Interviewer: The target is nucleoid-associated protein ENO03_03250, from unclassified Candidatus Aminicenantes.

Target sequence: MKNVMDLQKMLRSAKEMQDRLQKELAALRLEGSSGGGMVSVVLDGHKALKSIRVEPEVVNRDEVEMLQDLIVAAFNDAAAKVDEALAEKLGGLGAGLKIPGLG

Starting nanobody, numbered sequentially: QLQLVETGGGLVKPGGSLRLSCVVSGFISSSYNMAWVRQAPGKELEWVSDINPYNGGAYYADSVKGRFTISTDNAKNTLYLQMSSLKPEDTAVYYCARAQFEEGTARRYWGQGTQVTVSS

The predicted pose of the binder on its target:
Amino acid sequence: MKNVMDLQKMLRSAKEMQDRLQKELAALRLEGSSGGGMVSVVLDGHKALKSIRVEPEVVNRDEVEMLQDLIVAAFNDAAAKVDEALAEKLGGLGAGLKIPGLG
Amino acid sequence: QLQLVETGGGLVKPGGSLRLSCVVSGFISSSYNMAWVRQAPGKELEWVSDINPYNGGAYYADSVKGRFTISTDNAKNTLYLQMSSLKPEDTAVYYCARAQFEEGTARRYWGQGTQVTVSS
């Protein structure tokens, strides 16, 4: 039967696991692209944007909406990779536990 | 290695339709977006459309919006471009393309292209 010290150990373990997951996500780097490489982005596991590369050939003041669409497409490409990476990590955890708030 | 093969081009009259296909084979990286680009005679490459096959999100150049539709069949590793209301200005070699990230650097891949000629 559980006592107060067993509960405290369980809560500390859960906190430590959450902290490690957050650090692992922050350390991930997932790359996405659009236009066959005209725009590239890098996200971390939290989908924070770390960098963008834009080929000079798409920098045109008369085609700003095209550049915006390419950036959105590249971000969404990288975001899909983040989702896949997270699903793989949760698949390893999901063998015995689901983590609320992650999906 | 990644290989892309475009098919479906041909000669068509203005107002006509064609469907282009791109079969992807070899190593498929974690990059999900696929693109169509084209090059008209004597012109630079022009982006046409992108698709995110994870969520189906599609993006189009203004010059083709409403006339072209990009799609995928992931079971066949095939990318499509349905072209309608074709104009002489659409005459070009069409390439399917994607970037693949290797050691933090994007490498561009595209096929040999397929010729589309719109002429009366």
């Amino acid at each position: 039967m559980k006592n107060v010290m067993d509960l405290q150990k369980m809560l500390r373990s859960a906190k430590e696991m959450q902290d490690r997951l957050q650090k692992e996500l922050a350390a991930l780097r997932l790359e996405g692209s659009s236009g066959g490489g005209m725009v590239s982005v890098v996200l971390d596991g939290h989908k924070a944007l770390k960098s963008i590369r834009v080929e000079p050939e798409v920098v045109n003041r008369d085609e700003v909406e095209m550049l915006q669409d390419l950036i959105v497409a590249a971000f969404n490409d990288a975001a899909a990779k983040v989702d896949e990476a997270l699903a793989e990590k949760l698949g390893g955890l999901g063998a015995g536990l689901k983590i609320p708030g992650l999906g | 290695q990644l290989q892309l093969v475009e098919t479906g081009g041909g000669l068509v009259k203005p107002g006509g339709s064609l469907r282009l296909s791109c079969v992807v084979s070899g190593f498929i990286s974690s990059s999900y977006n696929m693109a169509w680009v084209r090059q008209a005679p004597g012109k630079e490459l022009e982006w046409v459309s992108d698709i995110n096959p994870y969520n189906g999100g599609a993006y189009y150049a203004d010059s083709v919006k409403g006339r072209f539709t990009i799609s995928t069949d992931n079971a066949k590793n095939t990318l499509y471009l349905q072209m309608s209301s074709l104009k002489p200005e659409d005459t070009a070699v069409y390439y399917c393309a994607r970037a693949q990230f290797e050691e933090g650097t994007a490498r561009r891949y595209w096929g040999q292209g397929t010729q589309v000629t719109v002429s009366s």

Designer: All structures and binding effects here come from computation rather than measurement.

Interviewer: The first round makes binder mutations F101L and E103G. What happens?

Designer: F101 lies against target E31, G32, S33 and S40, while E103 has no lasting contact. The pair is predicted to be tolerated, without gain, so the start remains our reference. Leucine loses the ring's contacts, suggesting they contribute little.

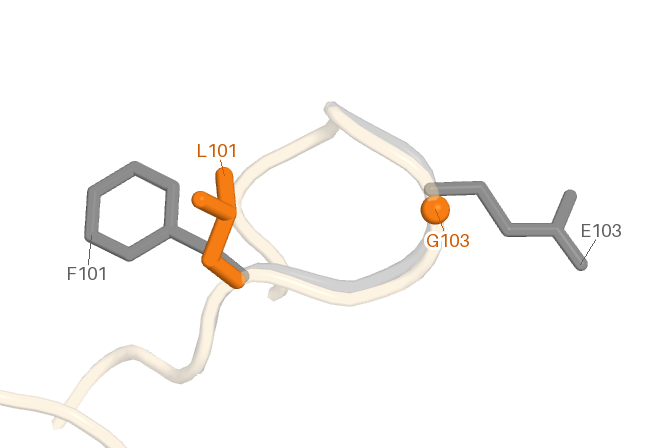
F101L and E103G, with the old binder overlaid on the new pose: old side chains are gray, new ones orange, and target residues, when close enough to appear, blue. Throughout, dashed lines are the polar contacts of just the one model drawn; the text follows the consensus of the predictions, so the two can differ.

Interviewer: What about D50F with G104H?

Designer: D50 touches target S34 and hydrogen-bonds to the G35 backbone; binder G104 has no steady partner. This ranks worse, with no reliable placement on the target. A bulky ring may not suit the aspartate's polar site, though either mutation could be responsible.

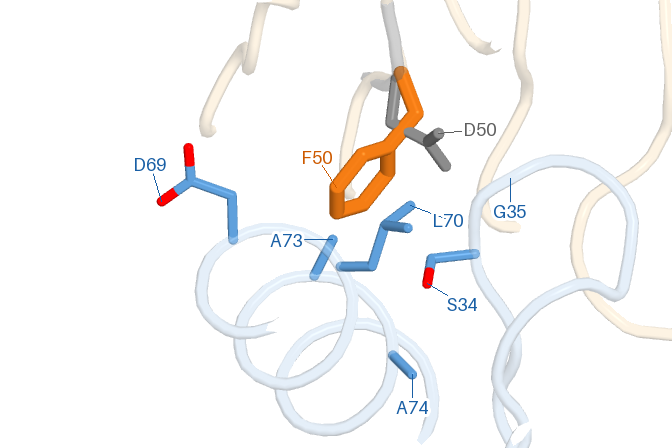
D50F overlaid on the earlier pose, near target S34, G35 and L70.

Interviewer: And A35I with Y54V?

Designer: A35 rests on target G35, and Y54 on target A80. The calculation disfavors the pair and leaves the pose uncertain. Isoleucine might crowd the target loop, or valine might fall short of the helix.

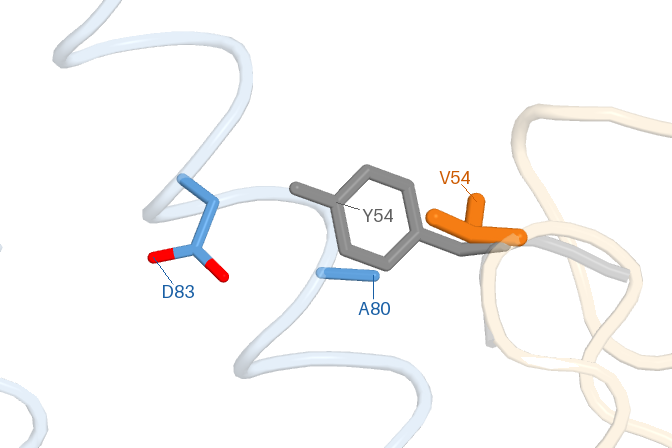
Y54V overlaid on the earlier pose, near target A80 and D83.

Interviewer: Suppose F101L comes with R108E?

Designer: F101 covers the target strands, while R108 touches target G36 and G37 and forms a salt bridge with E57. The pair is predicted to impair binding, and no clear pose emerges. Since F101L was tolerated earlier, the likelier cause is a negative charge facing target E57.

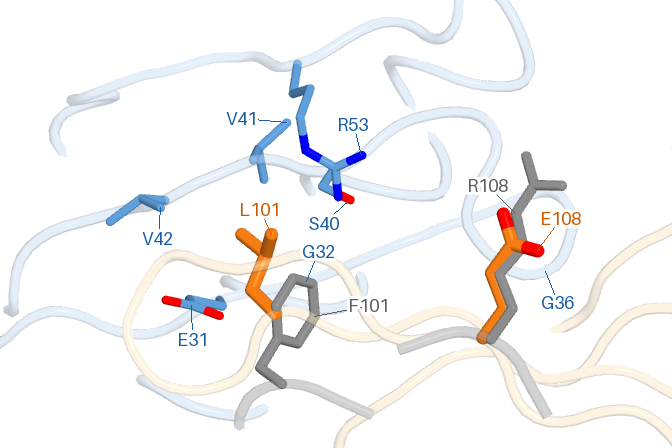
R108E and F101L overlaid on the earlier pose, near target E31, G36 and S40.

Interviewer: And R108E with P53S?

Designer: P53 has no stable contact, whereas R108 holds that salt bridge. This also ranks worse, without a dependable pose. The shared charge reversal is again the suspect.

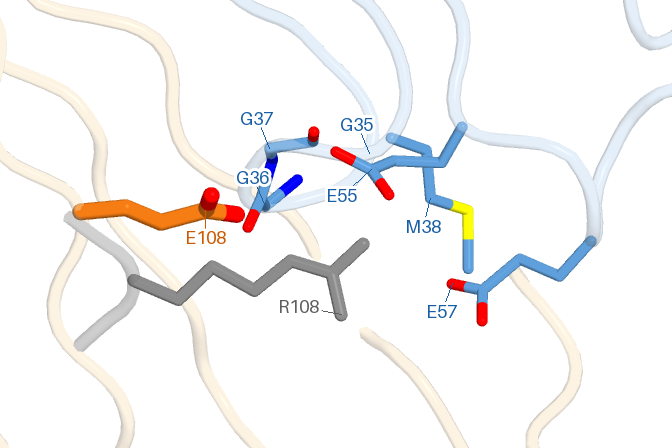
R108E overlaid on the earlier pose, near target G36, E55 and E57.

Interviewer: What does A106L do alone?

Designer: A106, in CDR3, just grazes target S40 and R53. The mutation is predicted to improve binding greatly and becomes the reference. Leucine only brushes target E31 and S40, so contacts don't explain the gain.

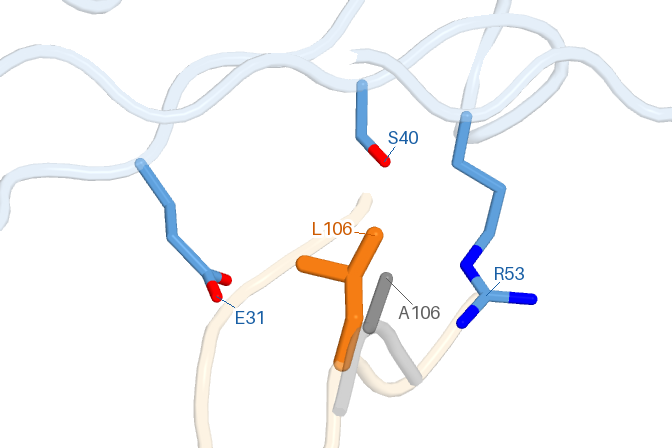
A106L beside target E31, S40 and R53.

Interviewer: From there, P53A with L106K?

Designer: P53 has no steady partner, and L106 has only those glancing contacts. The pair ranks far worse, with no trustworthy pose. Altered loop shape is possible, but neither mutation can be singled out.

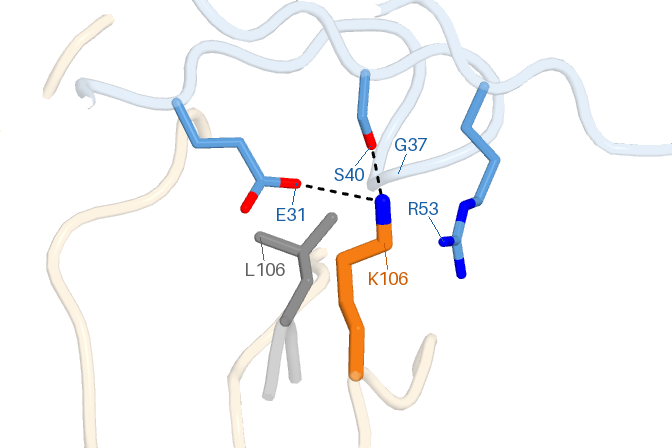
L106K beside target E31, G37, S40 and R53.

Interviewer: How about P53S with G57A?

Designer: Neither CDR2 residue consistently touches the target. The calculation favors the pair, and both join the reference. The new residues make no lasting contact either. Replacing proline and glycine changes backbone flexibility, so the benefit may be indirect.

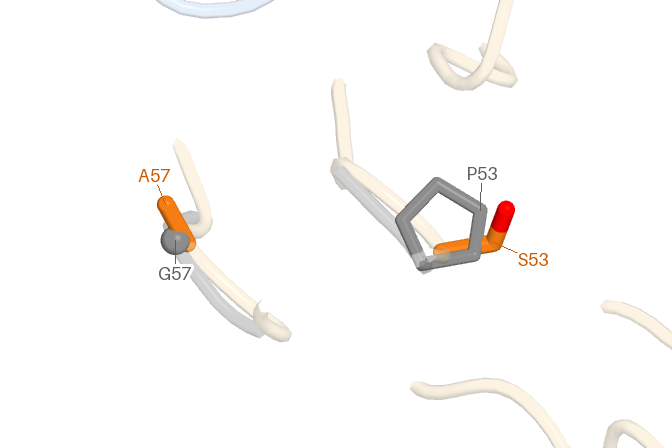
P53S and G57A, with no target residue close enough to draw.

Interviewer: Next, A58T with F101Y?

Designer: A58 lacks a steady contact, and F101 now rests on target E31 and S40. The ranking hardly moves, so neither is kept. Tyrosine retains only the E31 contact, and its hydroxyl apparently adds little.

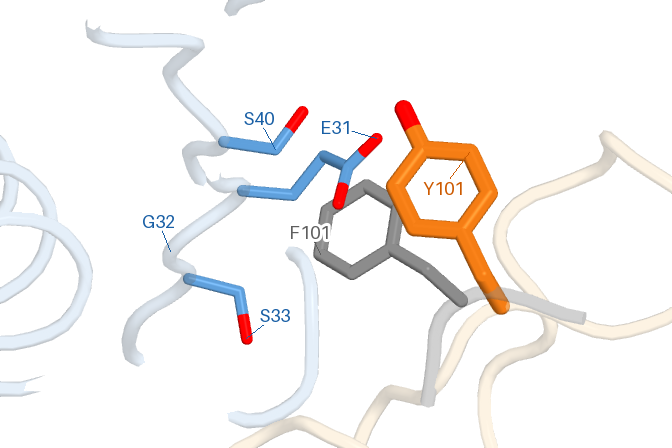
F101Y beside target E31, G32, S33 and S40.

Interviewer: What of D50N with N52L?

Designer: D50 hydrogen-bonds to the target G35 backbone, and N52 to target D77. The pair is predicted to be very damaging, and its placement is unresolved. Leucine's side chain cannot hydrogen-bond and asparagine lacks aspartate's charge; either loss could matter.

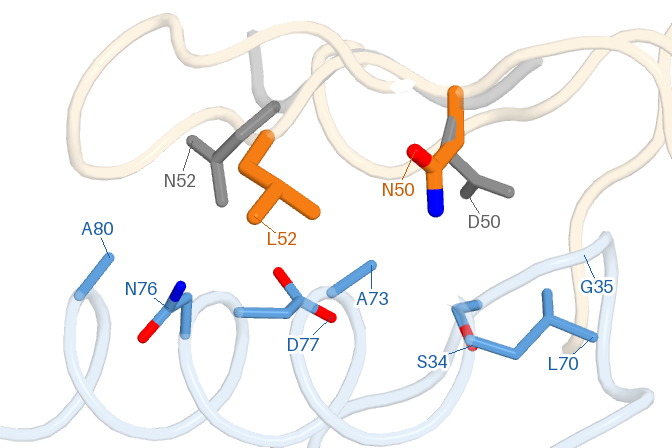
N52L and D50N overlaid on the earlier pose, near target S34, G35 and D77.

Interviewer: And R108V by itself?

Designer: R108 bonds to the target G36 backbone, lies against G37 and pairs with E57. Valine ranks far worse and yields no convincing pose. This isolates the arginine, whose reach and positive charge probably let it span the glycine loop and meet the glutamate.

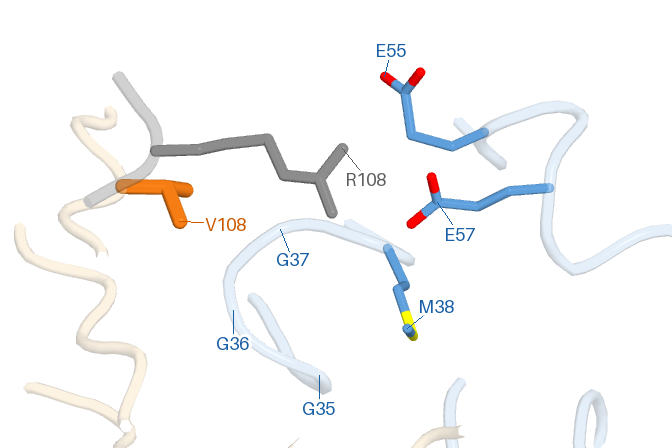
R108V overlaid on the earlier pose, near target G36, G37 and E57.

Interviewer: Then F101S with R108L?

Designer: F101 touches target E31 and S40, and R108 holds the glycine loop and target E57. The calculation strongly disfavors this and cannot place it reliably. Losing arginine could suffice as an explanation, leaving serine's effect unknown.

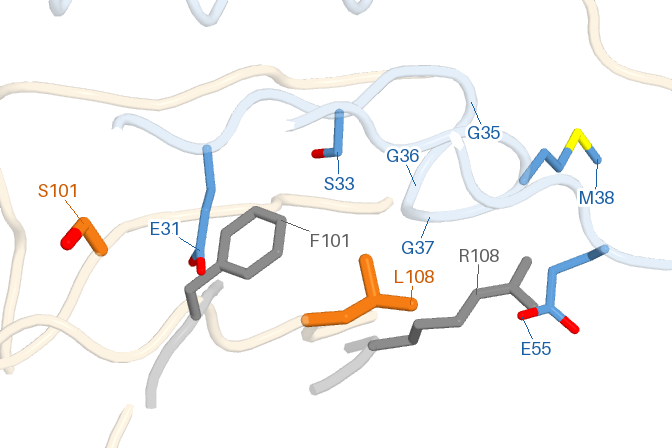
R108L and F101S overlaid on the earlier pose, near target E31, G36 and G37.

Interviewer: How do Y32R and A99Y fare?

Designer: Y32 lies against target K81 and hydrogen-bonds to E84 and, through its own backbone, D77. Binder A99 skims target S33, G36 and G37. The pair ranks far worse, with no settled pose. Arginine might repel target K81, or tyrosine might crowd the loop.

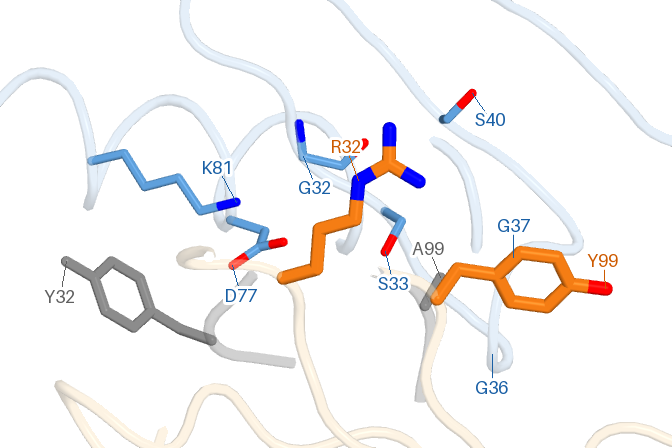
A99Y and Y32R overlaid on the earlier pose, near target S33, G36, D77 and K81.

Interviewer: What about S30I with Y32F?

Designer: S30 touches target K81 and bonds to it through the binder backbone; Y32 has the helix contacts just described. Both mutations together are predicted to be tolerated but are not kept. The backbone bonds survive, and phenylalanine lies against target A80, K81 and E84, suggesting the hydroxyl is dispensable.

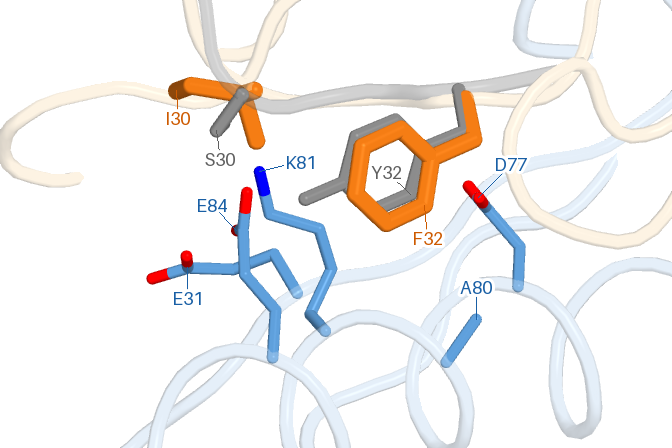
Y32F and S30I beside target D77, A80, K81 and E84.

Interviewer: And D50N alone?

Designer: D50 sits against target S34 and bonds to the G35 backbone. Asparagine is predicted to impair binding severely. It keeps that bond but loses the S34 contact, and despite some new packing elsewhere, binder N33 and N52 lose hydrogen bonds to target D77. The carboxylate may align this whole polar network.

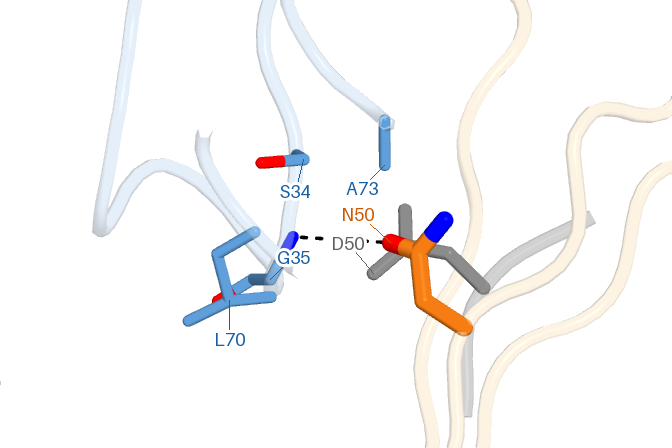
D50N beside target S34, G35, L70 and A73.

Interviewer: What happens with A99R?

Designer: A99 lightly touches target S33, G36 and G37. Arginine is strongly disfavored by the calculation, and no firm pose results. There is probably little room here, which would also fit the round containing A99Y.

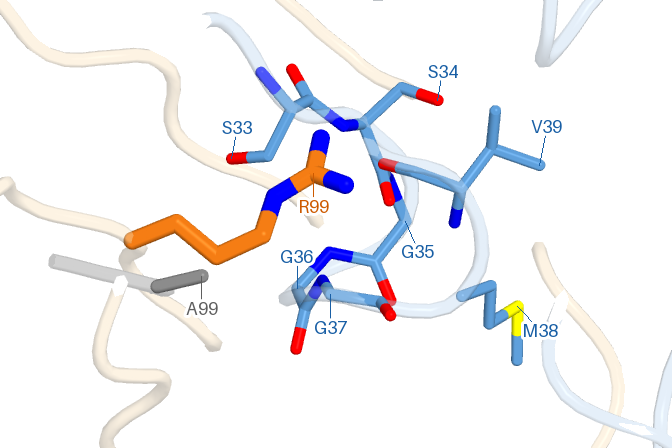
A99R overlaid on the earlier pose, near target S33, G36 and G37.

Interviewer: And N33P?

Designer: Binder N33 hydrogen-bonds to the backbones of target S33 and A73, and its own backbone bonds to target D77. Proline ranks far worse. It still touches D77, but those bonds vanish, as does binder W47's contact with target M38. The likely reason is that proline has neither a backbone NH nor a polar side chain.

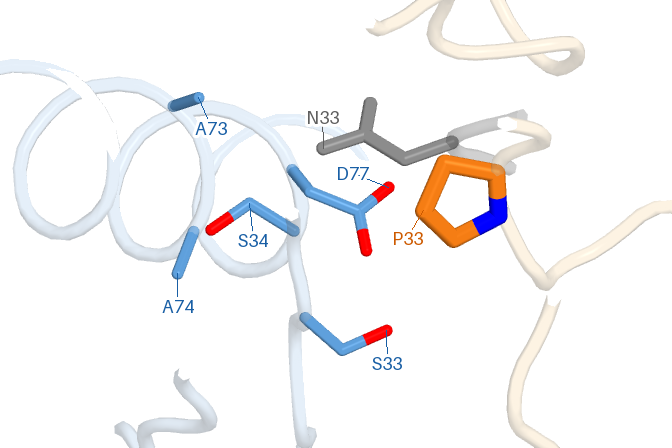
N33P beside target S33, A73 and D77.

Interviewer: How about S53A with L106K?

Designer: S53 has no lasting contact, and L106 now grazes target G37 and S40. This ranks about level, so the reference stays. Lysine hydrogen-bonds to both and forms a salt bridge with target E55. Repulsion from target R53 and the loss of binder N52's bond to target D77 may offset that.

The earlier variant with these same two residues ranked far worse and differed only in having glycine at binder position 57, so the surrounding loop seems to matter.

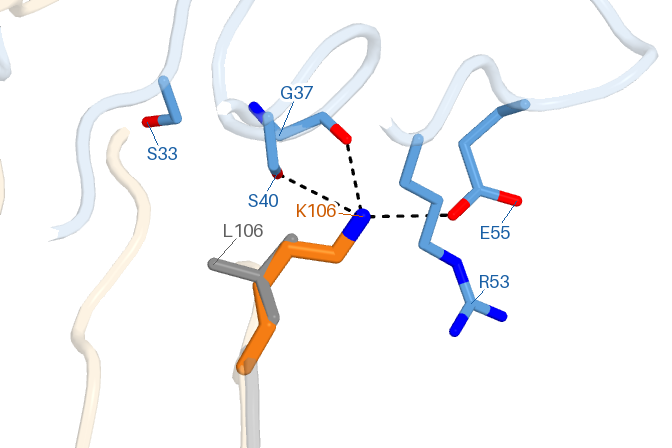
L106K beside target G37, S40, R53 and E55.

Interviewer: And I28T with A58T?

Designer: Neither I28 in CDR1 nor A58 in CDR2 has a steady partner. The pair is predicted to be advantageous and becomes the reference. Neither threonine makes a lasting contact, but binder S31 gains a hydrogen bond to the target S33 backbone. CDR1 may have shifted, though neither mutation can take sole credit.

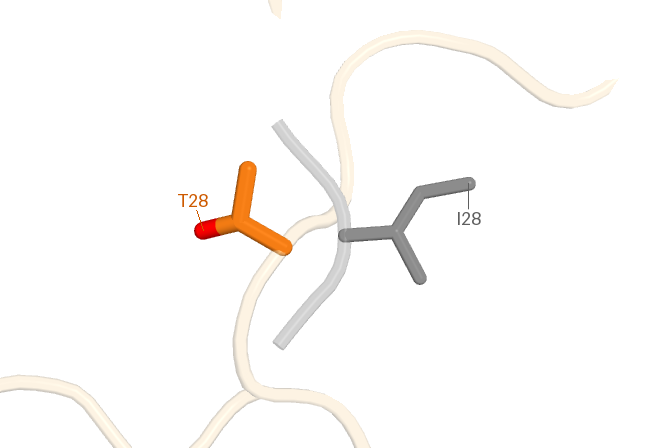
I28T, with no target residue close enough to draw.

Interviewer: Which design ranks best overall?

Designer: That one, carrying I28T, P53S, G57A, A58T and A106L. It ranks far better than the start, with a confidently predicted interface.

Final sequence: QLQLVETGGGLVKPGGSLRLSCVVSGFTSSSYNMAWVRQAPGKELEWVSDINSYNGATYYADSVKGRFTISTDNAKNTLYLQMSSLKPEDTAVYYCARAQFEEGTLRRYWGQGTQVTVSS

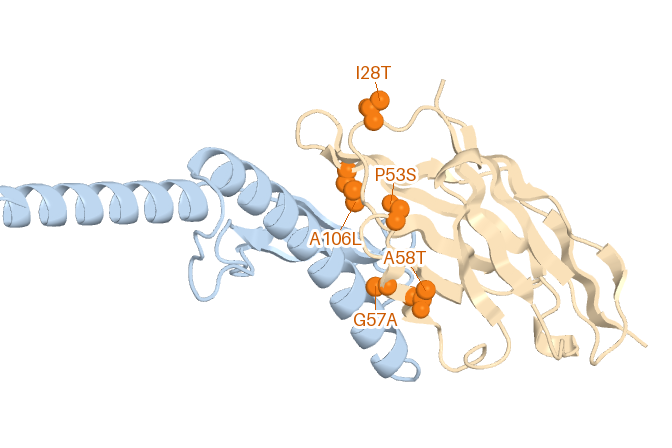
The final complex, with the target pale blue, the binder pale orange and side chains that differ from the start as orange spheres.

Interviewer: So what does this target want from a binder?

Designer: The predictions favor a polar grip on its glycine loop and neighboring helix: aspartate at binder position 50 for target G35, arginine at 108 for target G36 and E57, and asparagine at 33 for target S33, A73 and D77. Binder W47, Y54 and Y59 add aromatic packing on the helix, and N52 a hydrogen bond, though none was changed alone.

Binder position 32 accepts tyrosine or phenylalanine, and 101 tolerates leucine or tyrosine. The predicted gains come from the margins: leucine at 106 and paired loop mutations without direct contacts. The calculations argue against removing the charges at 50 or 108, putting proline at 33, or adding bulk at 99 and possibly 35.